Biochemist: The target is formaldehyde-activating enzyme from Leucobacter, possibly just one domain of it, and the binder is a 94-residue minibinder.

Target: MTVINLLDGKIRIGESFVSLGPNAAHTNVMLGSNEALGAIWASILGSPRAGHAPFMAVLEPNRPIVPPTVIVNKAAVVNDFHGNLLWGAVQAGVARGATRAIADGLLSREEAEESVLVCAVWVNPAADDERLIFERNDEAVYQALERAIKGLHRAHENVSAIDGIHNPFFDPRGTAEGEA

Starting binder: SDTFRKLFLQVAEHMKEYVENVANGEPPNELQKILAILFFGGDPDEKLKISDENEKKIQSEADDIIKMVKDGEDPKEILSRIQSVQLEMIRVIQ

How does the binder sit?

Structural biologist: All structures and binding effects here are inferred by computation, not observed. Binder helices 1 and 2 flank the target helix bearing Trp41, Ile44 and Leu45, while binder helix 4 follows the adjoining loop around target Pro48. The contacts are largely hydrophobic, with hydrogen bonds from binder Thr3, His14, Phe40 and Gln86.

Biochemist: Taking this binder as the parent, what does Leu35→Val do in helix 2?

Structural biologist: The mutant ranks about the same. The shorter valine keeps target Ser43 and Ile44 but lets go of Ile40, and binder His14 loses its hydrogen bond to target Ser47.

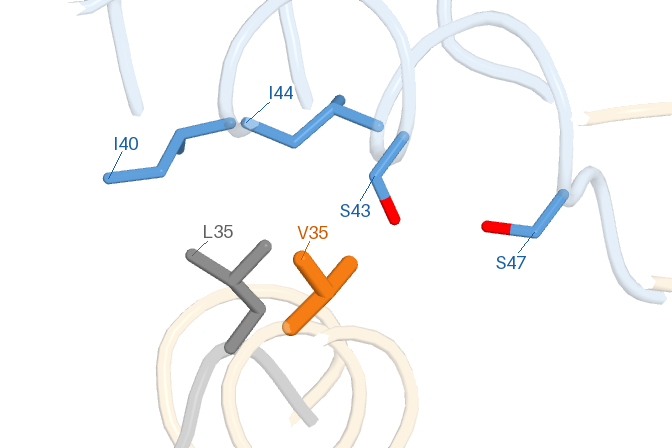
Leu35→Val near Ile40, Ser43 and Ile44, with the old side chain gray, the new one orange and target residues blue. The close-ups each come from a single predicted structure, whose polar contacts are dashed; the discussion ignores those that don't recur across predictions.

Biochemist: And Phe40→Tyr, in the same helix?

Structural biologist: No real change. Phenylalanine lies against target Ile44, His52, Pro54 and Val72. Tyrosine instead hydrogen-bonds to the target's Ser47 backbone and touches Arg49 and His52, perhaps an even trade of hydrophobic contact for polar.

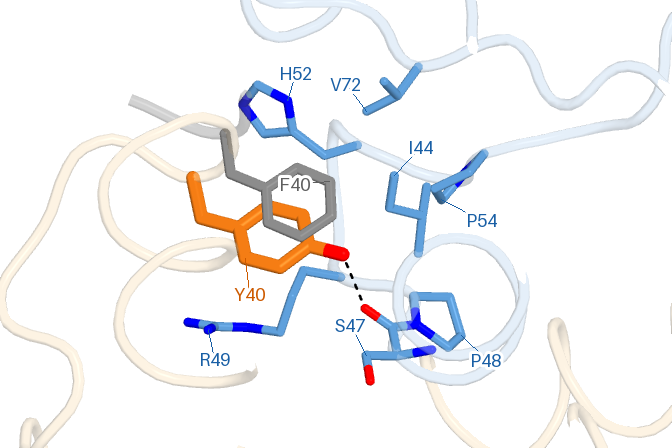
Phe40→Tyr with target Ile44, Ser47, Arg49 and His52.

Biochemist: Suppose Phe40→Tyr comes with Leu31→Ile and Lys76→Arg.

Structural biologist: That ranks level too. Tyrosine again bonds to target Ser47, this time retaining Val72 and the backbone bond to His52. Binder Ile31 leaves target Ile40, and Arg76 in helix 4 meets target Asn62 as lysine does.

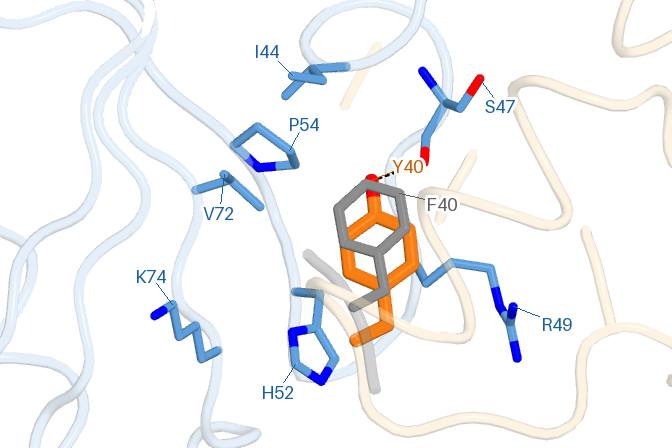
Phe40→Tyr with target Ser47, His52 and Val72.

Biochemist: What about Tyr18→Arg in helix 1?

Structural biologist: The ranking holds steady. The ring's contact with target Ser47 gives way to a positive charge near target Arg49. Any repulsion seems mild, possibly because both flexible side chains can move apart.

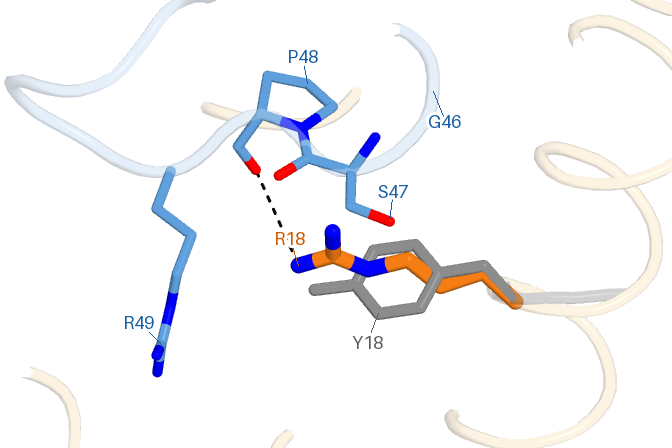
Tyr18→Arg beside target Ser47 and Arg49.

Biochemist: How do Val11→Ile, Phe40→Ala and Gln86→Phe fare together?

Structural biologist: They rank far worse. Binder Ile11 preserves valine's contacts with target Trp41, Ala42 and Leu45. But alanine abandons target Ile44, Pro54 and Val72, and Phe86 cannot make glutamine's hydrogen bonds to the target backbone at Leu45 and Pro54. Either loss could be responsible.

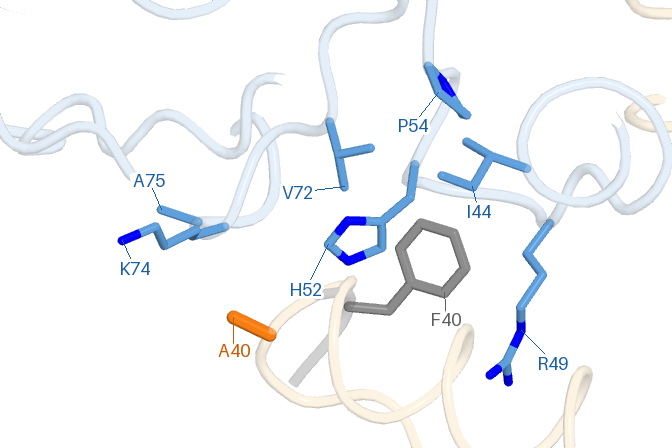
Phe40→Ala with target Ile44, His52, Pro54 and Val72.

Biochemist: And Tyr18→Trp, Gln86→Met and Met89→Thr?

Structural biologist: This mutant also ranks far worse. Tryptophan adds target Arg49 to its Ser47 contact, while the shorter threonine still reaches target Pro48. Methionine at binder position 86 touches target Leu45 and Pro48 without the hydrogen bonds, a plausible cost, though untested alone.

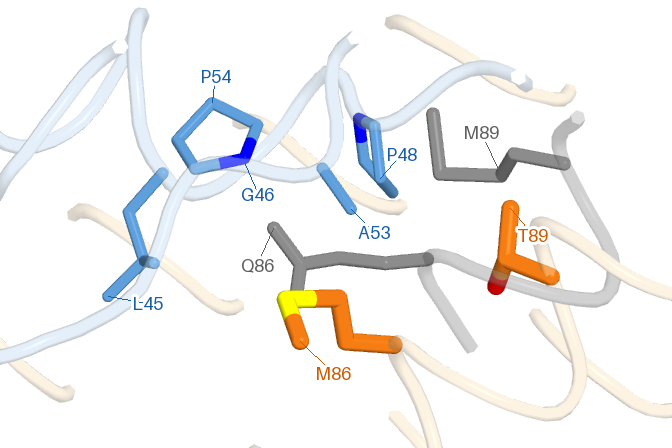
Gln86→Met and Met89→Thr around target Leu45, Pro48 and Pro54.

Biochemist: What does Leu31→Ile do by itself?

Structural biologist: It ranks alongside the parent. Isoleucine gives up target Ile40 and only grazes Ser43, while binder Gln10 gains a hydrogen bond to target Asn34. The Ile40 contact looks dispensable.

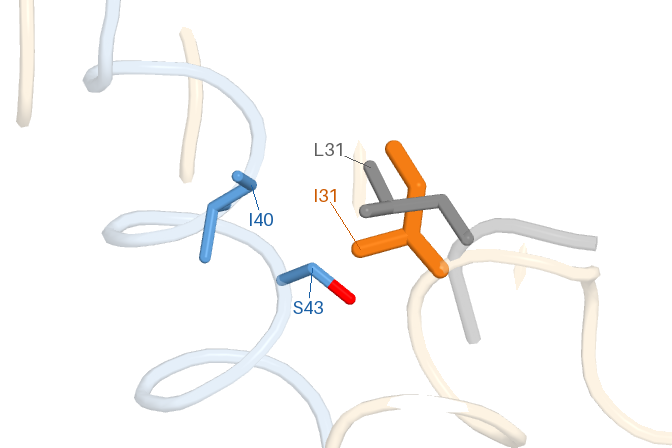
Leu31→Ile near target Ile40 and Ser43.

Biochemist: And Leu38→Ile, further along helix 2?

Structural biologist: Again a tie. Either side chain just brushes target Lys74, so there is probably little to gain or lose.

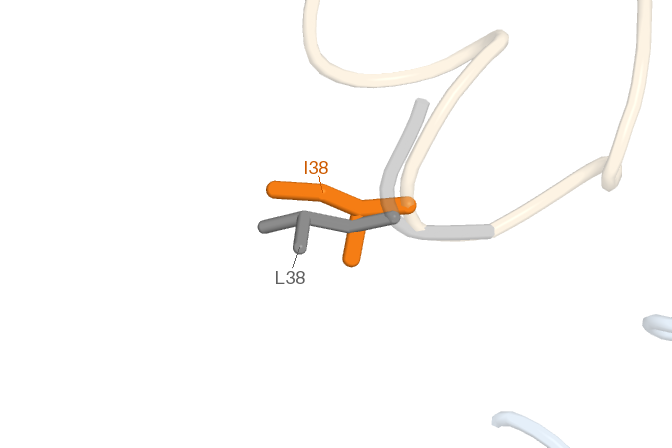
Leu38→Ile, with no target residue near enough to draw.

Biochemist: What happens with its neighbor, Phe39→Asn?

Structural biologist: The mutant ranks about the same. Yet phenylalanine fills a hydrophobic patch of target Met30, Ile44, Val72, Val118 and Ala120, all of which the small, polar asparagine leaves. The contacts don't explain this tolerance.

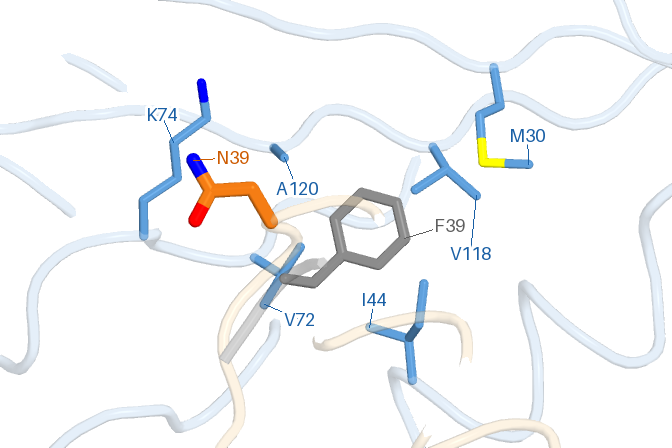
Phe39→Asn with target Met30, Ile44, Val72, Val118 and Ala120.

Biochemist: Now take Leu7→Trp, Lys76→Ser and Ile82→Leu.

Structural biologist: Together they rank far worse. Tryptophan keeps leucine's contacts with target Trp41, Pro68 and Val116 and adds Asn34 and Gly38, but its bulk may displace helix 1, since binder Thr3 loses its hold. Serine still meets target Asn62, whereas binder Leu82 slips off target Leu45. The blame can't be apportioned.

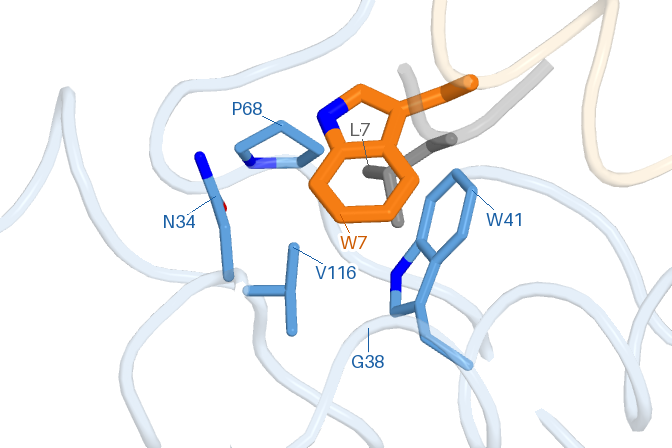
Leu7→Trp among target Asn34, Gly38, Trp41, Pro68 and Val116.

Biochemist: What about Met89→Ala alone, in helix 4?

Structural biologist: It ranks worse. Methionine rests against the ring of target Pro48, which alanine scarcely reaches. That nonpolar cover seems to matter, even though binder Tyr18 gains a hydrogen bond to the same proline's backbone.

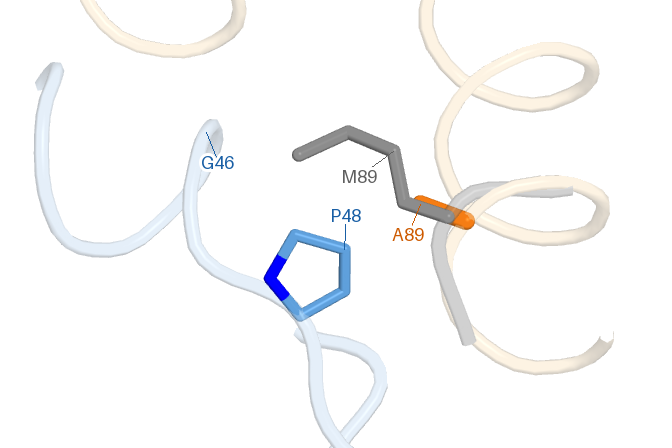
Met89→Ala beside target Pro48.

Biochemist: And Leu7→Ile, Tyr18→Glu and Gln86→Leu?

Structural biologist: The combination ranks worse. Glutamate forms a salt bridge with target Arg49, but isoleucine exchanges target Pro68 for Gly38, and leucine lacks Gln86's hydrogen bonds. The charge pairing apparently doesn't offset the other changes.

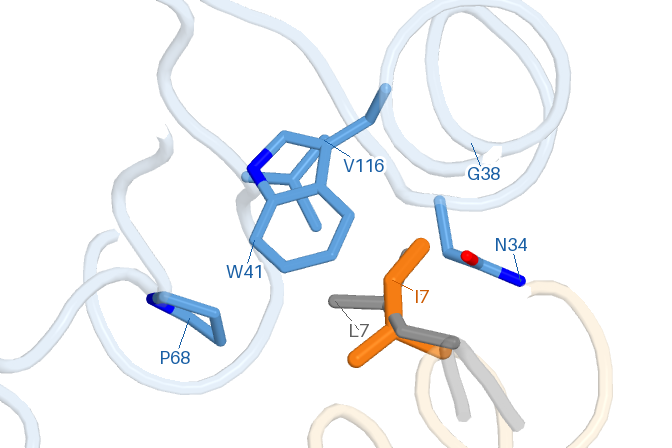
Leu7→Ile with target Gly38, Trp41, Pro68 and Val116.

Biochemist: How about Ala36→Ile, Pro75→Ile and Lys76→Arg?

Structural biologist: This one ranks better and becomes the parent, though the contacts don't show why. Binder position 36 still only skims target Arg49, position 75 makes no consistent target contact, and position 76 stays against target Asn62. Replacing proline might steady helix 4, but no mutation here is isolated.

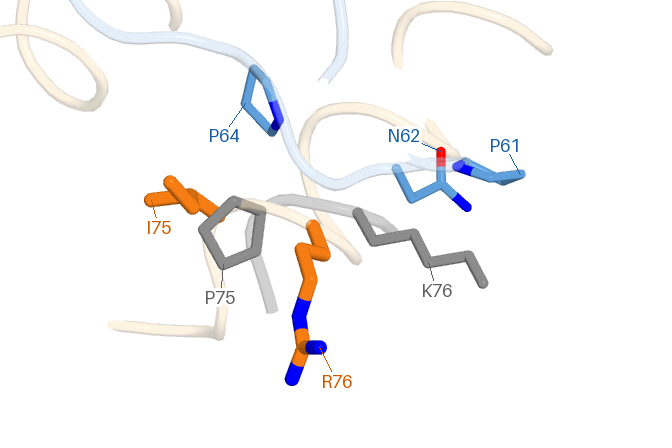
Lys76→Arg and Pro75→Ile near target Pro61, Asn62 and Pro64.

Biochemist: On that parent, what do Phe4→His, Ile75→Glu and Met89→Glu do?

Structural biologist: They rank far worse. In helix 1, phenylalanine spans target Met56, Pro64, Val66 and Pro68, while histidine retains only Pro68. Binder Glu75 stays clear of the target, and Glu89 sets a charge against target Pro48. Polar groups on these nonpolar surfaces may be the trouble.

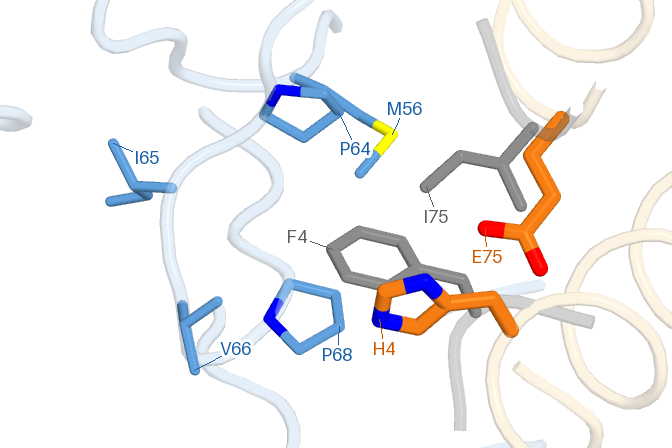
Phe4→His and Ile75→Glu with target Met56, Pro64, Val66 and Pro68.

Biochemist: And Leu35→Val on this background?

Structural biologist: Here it ranks better and is carried forward. Valine touches target Ser43 and Ile44, just as the parent's leucine does. Around it, binder Leu31 gains target Ala39, binder Phe39 gains target Ile40, and binder Phe40 gains target Ser47. A smaller side chain may let helix 2 settle closer, but given the earlier tie, the benefit seems to depend on context.

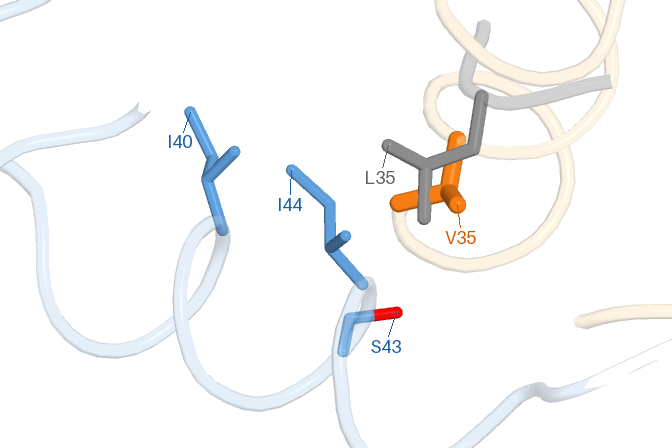
Leu35→Val beside target Ile40, Ser43 and Ile44.

Biochemist: What of Phe4→Glu, Gln10→Ile and Met15→Tyr?

Structural biologist: The mutant ranks worse. Glutamate, like histidine, keeps only target Pro68. Isoleucine swaps a hydrogen bond to target Asn34 for contact with Ala42. Tyrosine extends beyond target Gly46 to Pro48 and bonds to the Leu45 backbone, but that may not repay uncovering the hydrophobic patch.

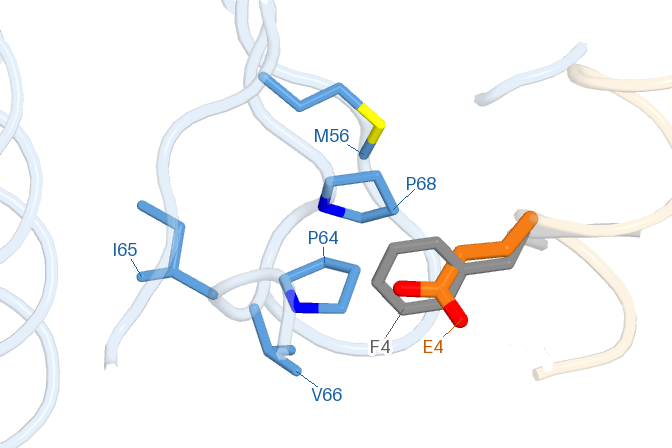
Phe4→Glu with target Met56, Pro64, Val66 and Pro68.

Biochemist: And Thr3→Leu, Phe4→Leu and Leu48→Phe?

Structural biologist: They rank level with the parent, which stays. Binder Leu3 loses threonine's hydrogen bond to the target's Glu113 backbone but reaches Asn34, Glu114 and Val116. Binder Leu4 holds target Pro64 and Pro68. The new loop phenylalanine leans on target Arg49, which loses its salt bridge with binder Glu46. Gains and losses may cancel.

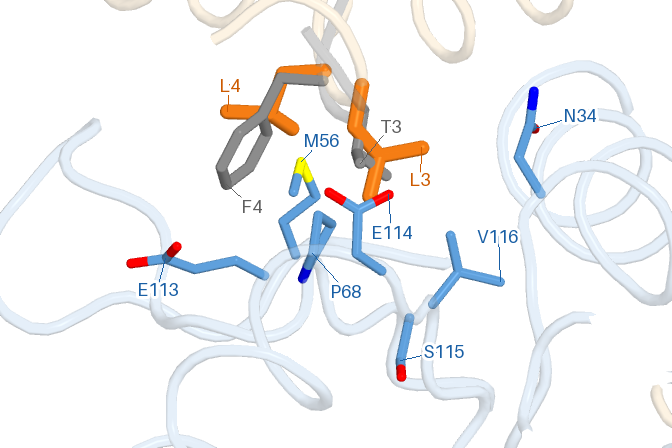
Thr3→Leu and Phe4→Leu near target Asn34, Pro68, Glu114 and Val116.

Biochemist: Which design is best overall?

Structural biologist: The one carrying Leu35→Val, Ala36→Ile, Pro75→Ile and Lys76→Arg. It ranks better than the start, and its interface is predicted with confidence.

Final binder: SDTFRKLFLQVAEHMKEYVENVANGEPPNELQKIVIILFFGGDPDEKLKISDENEKKIQSEADDIIKMVKDGEDIREILSRIQSVQLEMIRVIQ

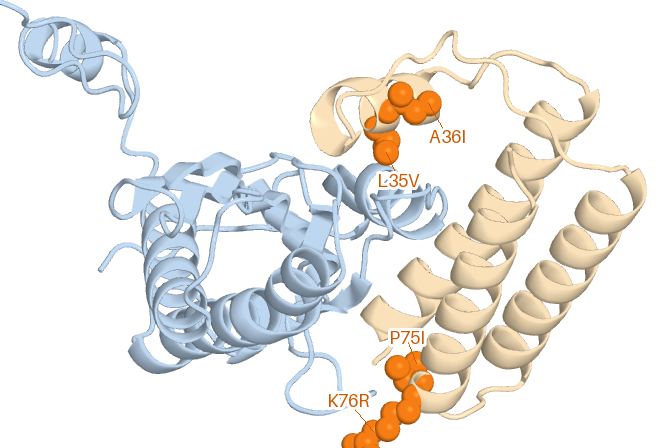
The final complex, with the target pale blue, the binder pale orange and the side chains that differ from the start as orange spheres.

Biochemist: So what does this target want from a binder?

Structural biologist: The predictions favor hydrophobic binder side chains at position 4 over target Pro64 and Pro68, at positions 7 and 11 against target Trp41, and at position 82 by target Leu45. They favor an aromatic ring at binder position 40 near target His52, glutamine at 86 to bond with the target backbone, and a long nonpolar side chain at 89 over target Pro48. Of these, only position 89 has a loss traced to a single mutation.

Compact valine suits binder position 35 alongside Ile36, Ile75 and Arg76, while positions 18, 31, 38 and 39 tolerate the single substitutions tried. The predictions argue against shortening Met89 and, more tentatively, against polar residues at binder position 4, tryptophan at 7, alanine at 40 and nonpolar replacements for Gln86.